Designing a minibinder against a DUF2750 domain-containing protein

An arginine, long and positively charged, stands on a helix of the target, a DUF2750 domain-containing protein.

Target sequence: MSQSGSQAAAFFRDVRQGSVVWLVRDDNGSPTHLSADGTRSLPFWSTSPRAQRAAKIWGDGLRVESMPLDTWLDRVLPDAARDGLMIGINWSGARLVGWSFTPNEVLNRLSAAHTMP

Starting binder, 81 residues: DDPFAGFETAEDAIEELEFNLHDFLGLATGAQRRRMRRLARRYKRRLRRASREAKRRGISLAPAAARILRRFHRGLQRILA

Predicted complex (target, then binder):
């Protein structure tokens, strides 16, 4: 499993346990990443320490915020889909690299993971 | 392009190591977790040693830390396999 694959698996596991999604932003919104193929990703993290690291790397003025998972699913994912944005998950490393998923892929993985024991 | 590039302090490299460890511990059984934690202790020592050497030479830690973190990641993959 690649480093990006392991951090993606951790995202889905952690958000189910904590019911919270973490992000970084300033008054102008959250940073995005434009990949070489032209897709733009909006990143999120499953834990506060990961988001704090991202805020530190990207620089001054960014603050760590969280939202309930239900709010993220009901508002953020549909809005991202409408705007053609991908969802970056648990990007890490000094250059904050990782996988991006479509909002529908994220929803599907979280819905499948909600299977009752 | 290298997810392990750019760590200039041992503290930052160790924090990245801990995130990678956390990710893999969630996929592992009890015996695998014990092996992964032992590997992590060994690699934290390697990062600290590399940091002291970089400071003595007045050079960037980043290349050595990238190699150490990549080897640690590969070690986690081998334990999980």
């Amino acid at each position: 499993m690649s480093q990006s694959g392991s951090q993606a698996a951790a995202f889905f596991r952690d958000v189910r346990q904590g019911s919270v999604v973490w992000l970084v932003r300033d008054d102008n919104g959250s940073p995005t990443h434009l990949s070489a193929d032209g897709t733009r990703s909006l990143p999120f993290w499953s834990t506060s320490p990961r988001a704090q690291r991202a805020a530190k790397i990207w620089g001054d003025g960014l603050r760590v915020e969280s939202m309930p998972l239900d709010t993220w699913l009901d508002r953020v994912l549909p809005d991202a889909a409408r705007d053609g944005l991908m969802i970056g998950i648990n990007w890490s490393g000094a250059r904050l690299v990782g996988w991006s998923f479509t909002p529908n892929e994220v929803l599907n993985r979280l819905s499948a993971a909600h299977t009752m024991p | 392009d290298d997810p392990f590039a750019g760590f200039e302090t041992a503290e930052d490299a160790i924090e990245e190591l801990e995130f990678n460890l956390h990710d893999f511990l969630g996929l592992a059984t009890g015996a695998q977790r014990r092996r992964m934690r032992r590997l992590a202790r060994r690699y934290k020592r390697r990062l600290r040693r590399a940091s002291r050497e970089a400071k003595r030479r007045g050079i960037s830690l980043a290349p050595a830390a990238a190699r150490i973190l990549r080897r640690f990641h590969r070690g986690l993959q081998r334990i999980l396999a």

That arginine is Arg53, part of a site formed from helices and loops. Each step edits the working design, the best binder so far. All structures and binding effects here are computed rather than measured, so they may be mistaken.

1. What does Phe7Glu, which puts an acid in a binder loop, do? Prediction: the effect is negative. Neither the starting binder nor the variant can be placed reliably on the target, so no contact explains the result. Phe7 stays.

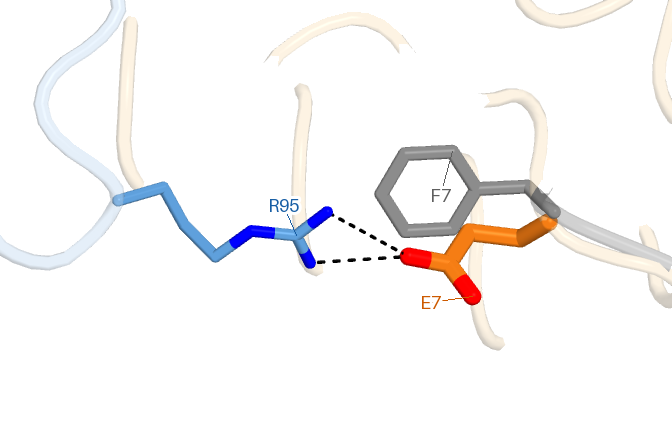
Phe7Glu near target Arg95, with the old binder laid onto the new pose, the old side chain in gray, the new in orange and the target in blue. Each close-up shows one of several predicted models, with close polar atoms joined by dashes; some don't hold up in repeat predictions, and the text doesn't count them.

2. How does the shorter acid of Glu15Asp fare in the binder's first helix? Prediction: affinity falls. The binding arrangement is uncertain with either acid, which leaves the cause open, and the edit is dropped.

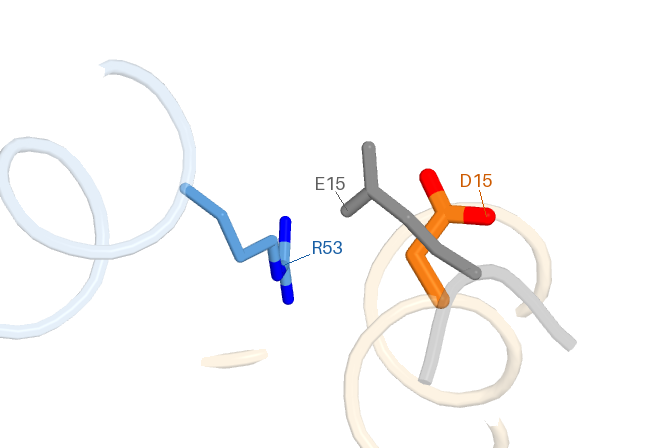
Glu15Asp beside target Arg53.

3. What about an aromatic ring at the same position, Glu15Tyr? Prediction: the calculation favors it. The binder now takes a well-defined position, with Tyr15 against target Arg53. A ring can lie along arginine's flat, charged end, which may account for the gain. Tyr15 enters the working design.

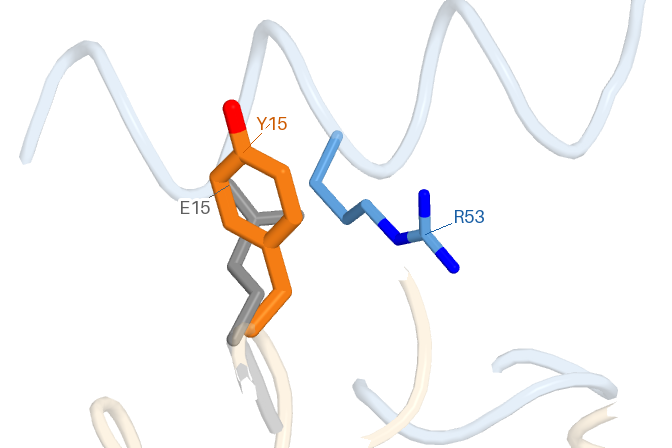
Glu15Tyr beside target Arg53.

4. With Tyr15 present, what does Phe7Glu do? Prediction: the effect is strongly negative. Binder Phe7 rests against Gly93 and Ala94 in a target loop, whereas the variant has no dependable placement. In this setting, glutamate apparently cannot make up for the ring's packing. Phe7 is kept.

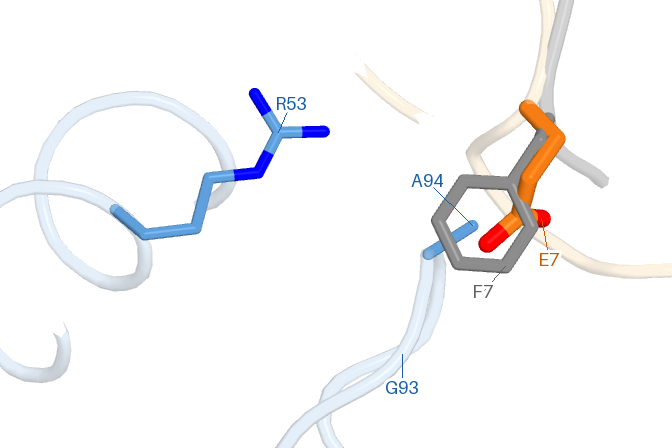
Phe7Glu laid onto the earlier pose, with target Arg53, Gly93 and Ala94.

5. What follows from His73Phe in the binder's third helix? Prediction: affinity falls sharply. His73 lies against target Gln3, and with the nonpolar ring the binder's position becomes uncertain. That contact alone does not explain so large a loss. The edit is set aside.

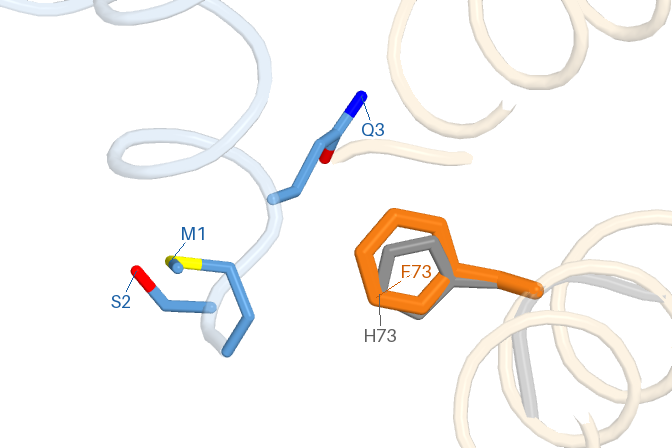
His73Phe laid onto the earlier pose, with target Met1, Ser2 and Gln3.

6. How do Asp1Ser and Phe4Tyr fare together in the binder's opening loop? Prediction: the pair is heavily disfavored. Beforehand, Asp1 only grazes target Val97, and Phe4 just reaches target Gln3. Afterward no reliable complex emerges. The lost charge or the added ring hydroxyl could be responsible, and neither edit is kept.

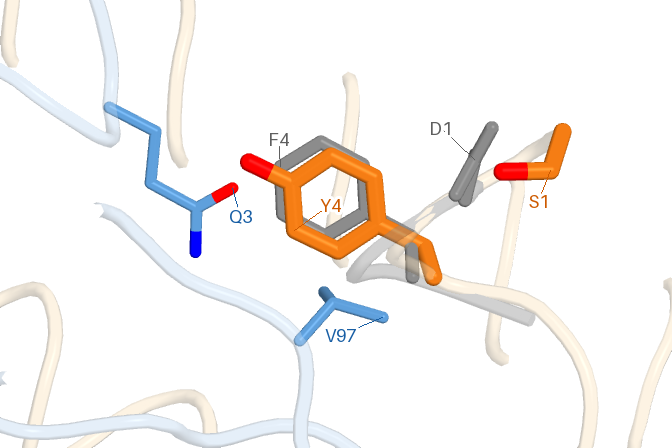
Asp1Ser and Phe4Tyr laid onto the earlier pose, with target Gln3 and Val97.

7. What happens with Ala5Val in that loop and Phe19Glu in the first helix? Prediction: a large negative effect. Ala5 merely brushes target Ala94, but Phe19 spreads across target Pro49, Arg50 and Arg53. The variant has no clear placement. Losing the broad ring is a plausible cause, though the paired edits cannot be separated. Both are discarded.

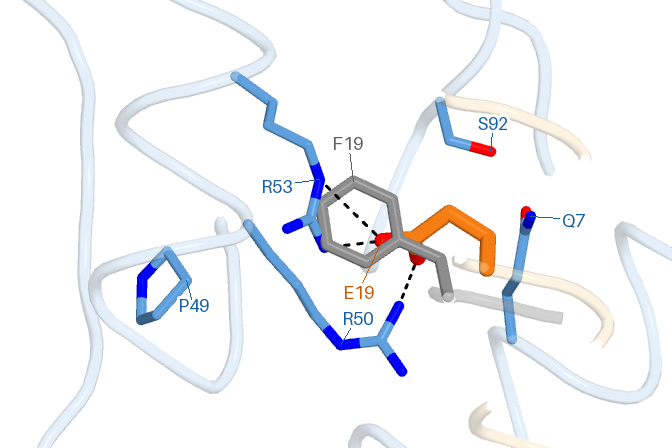
Phe19Glu among target Gln7, Pro49, Arg50, Arg53 and Ser92.

8. What comes of Phe19Leu with His22Arg, both in the first helix? Prediction: affinity falls steeply. The edits replace the ring covering target Pro49, Arg50 and Arg53 and the histidine that hydrogen-bonds to target Asp14, leaving the complex ill-defined. Arginine could in principle pair with that acid, but its length and charge may suit this arginine-rich site poorly. Either edit could be at fault, and neither goes forward.

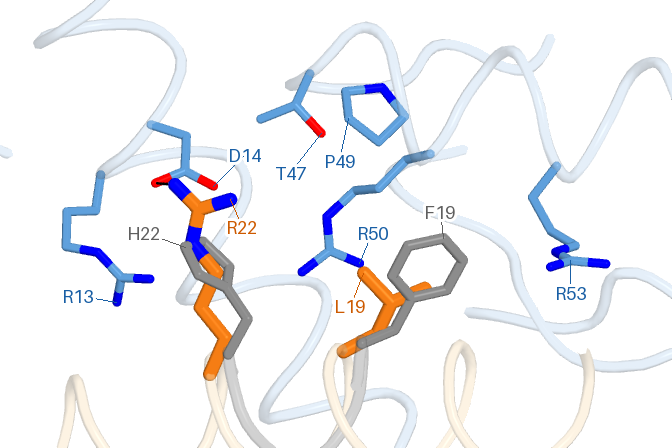
Phe19Leu and His22Arg with target Arg13, Asp14, Thr47, Pro49, Arg50 and Arg53.

9. What does Phe7Glu do when combined with Tyr15Ile? Prediction: affinity rises greatly. Where Phe7 leaned on target Gly93 and Ala94, Glu7 touches Ala94, hydrogen-bonds to its backbone and forms a salt bridge with target Arg53. Ile15 hardly reaches the arginine that Tyr15 lay against. Binder Glu16 gives up a hydrogen bond to target Ser92 and gains packing and a salt bridge with Arg53, while binder Pro3 meets target Val97. This variant differs from that of step 4 only at position 15, so replacing the tyrosine may open Arg53 to the acids. Both edits join the working design.

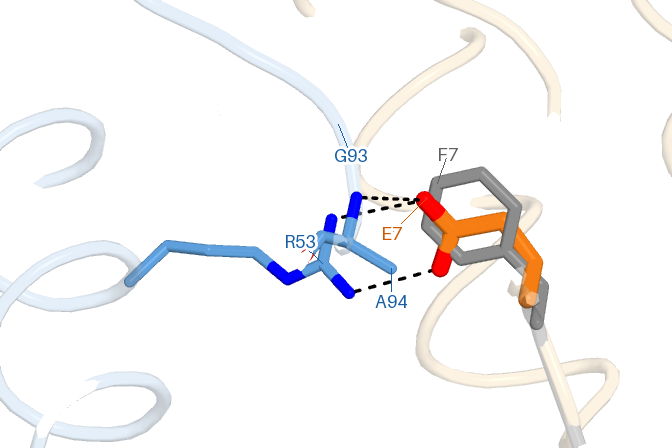
Phe7Glu with target Arg53, Gly93 and Ala94.

10. How does His73Phe fare in this working design? Prediction: the effect is positive. His73 contacts target Gln3 and hydrogen-bonds to the backbone of target Met1 and Gln3. Phe73 gives up those bonds and settles against target Ser2 and Gln3, and binder Leu27 gains contact with target Arg13. Since the same edit is disfavored in step 5, the ring's value seems to depend on the residues at binder positions 7 and 15. Phe73 is carried forward.

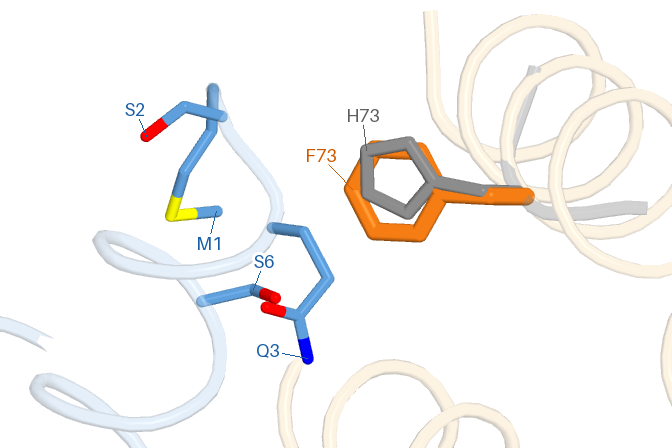
His73Phe with target Met1, Ser2, Gln3 and Ser6.

11. What is the effect of Asp12Asn and Gly26Ser in the first helix? Prediction: the calculation strongly disfavors them. Asp12 lies against target Arg53 in a salt bridge, and Gly26 skims target Arg13. The variant cannot be positioned with confidence. Neutral asparagine cannot keep the charge pair, and serine may crowd Arg13, but their shares of the loss are unknown. Both edits are dropped.

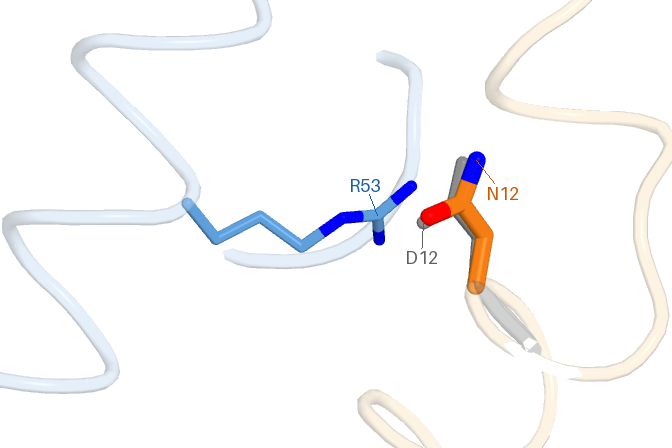
Asp12Asn laid onto the earlier pose, with target Arg53.

12. What does Asp1Ser do alone? Prediction: affinity is essentially unchanged. Asp1 sits against target Val97, and serine makes only a glancing contact. Valine offers no charge to pair with, which may be why the acid matters little. The working design keeps Asp1.

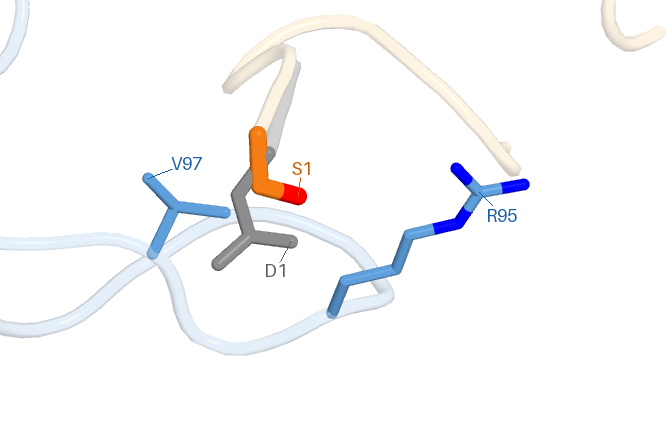
Asp1Ser with target Arg95 and Val97.

13. What if Glu7Tyr returns a ring to loop position 7? Prediction: the effect is large and negative. Tyr7 keeps the hydrogen bond to the backbone of target Ala94 and lies along Gly93 and Ala94, but the salt bridge to target Arg53 is gone. Binder Glu16 also loses its hold on Arg53, and binder Pro3 leaves target Val97. With Ile15 present, the charge at position 7 appears to organize several contacts. Glu7 stays.

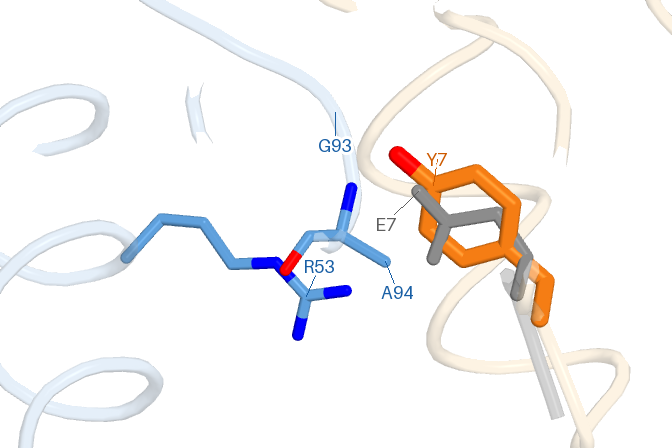
Glu7Tyr with target Arg53, Gly93 and Ala94.

14. How do Asp23Asn and Leu27Phe act farther along the first helix? Prediction: affinity falls markedly. Asp23 forms a salt bridge with target Arg50, touches target Ala10 and uses its own backbone to hydrogen-bond to target Arg13, which Leu27 also contacts. The variant yields no trustworthy arrangement. Lost charge, added bulk or both may be the cause, and neither edit is retained.

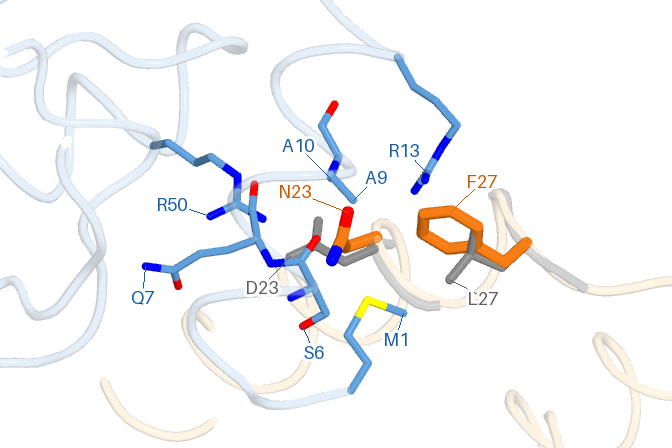
Asp23Asn and Leu27Phe laid onto the earlier pose, with target residues including Ala10, Arg13 and Arg50.

15. What does Phe19Leu do by itself? Prediction: it is strongly disfavored. Phe19 spans target Pro49, Arg50 and Arg53, while leucine reaches only Arg50. Binder Asp12 also loses its packing and salt bridge with Arg53. This suggests that the patch needs the breadth of a flat ring as well as a nonpolar surface. Phe19 remains.

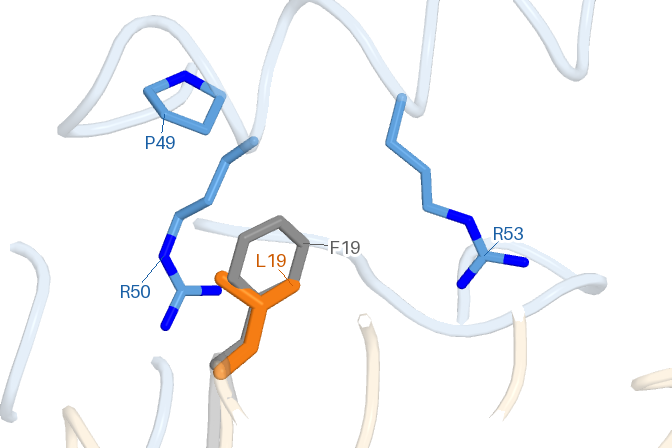
Phe19Leu with target Pro49, Arg50 and Arg53.

16. What results from Phe4Ser in the opening loop? Prediction: affinity falls a long way. Phe4 rests on target Gln3, and with serine the binder's placement is no longer clear. The small polar side chain probably cannot supply the ring's packing. Phe4 is kept.

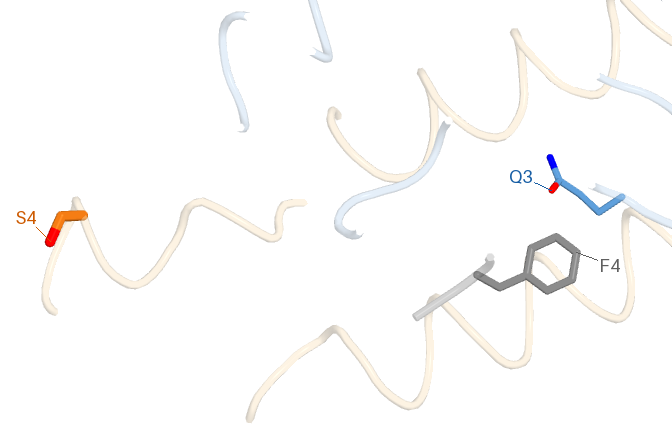
Phe4Ser laid onto the earlier pose, with target Gln3.

The best design overall is the one from step 10. It carries Phe7Glu, Glu15Ile and His73Phe relative to the start, has a confidently modelled interface and is strongly favored over the starting binder by the calculation.

Final sequence: DDPFAGEETAEDAIIELEFNLHDFLGLATGAQRRRMRRLARRYKRRLRRASREAKRRGISLAPAAARILRRFFRGLQRILA

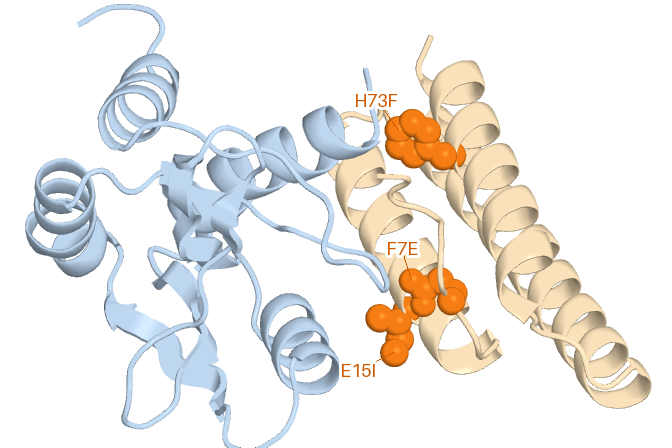
The whole final complex, with the target pale blue, the binder pale orange and side chains that differ from the start as orange spheres.

The predictions favor a binder that meets the target's arginines with both charge and packing. Binder Glu7, Asp12 and Glu16 pair with target Arg53, binder Asp23 pairs with target Arg50, and the ring of binder Phe19 covers both arginines and target Pro49. Single edits support the acid at 7 and the ring at 19. The case for the other acids, and for the hydrogen bond from binder His22 to target Asp14, rests on modelled contacts or paired edits.

Near target Gln3, the predictions favor phenylalanine at binder positions 4 and 73, while position 1 accepts aspartate or serine. Context matters within the binder: Glu7 is favored only alongside Ile15, and Phe73 only once both are present. The calculation argues against shrinking the rings at 4 and 19, removing the acids that face the arginines, or combining Glu7 with Tyr15.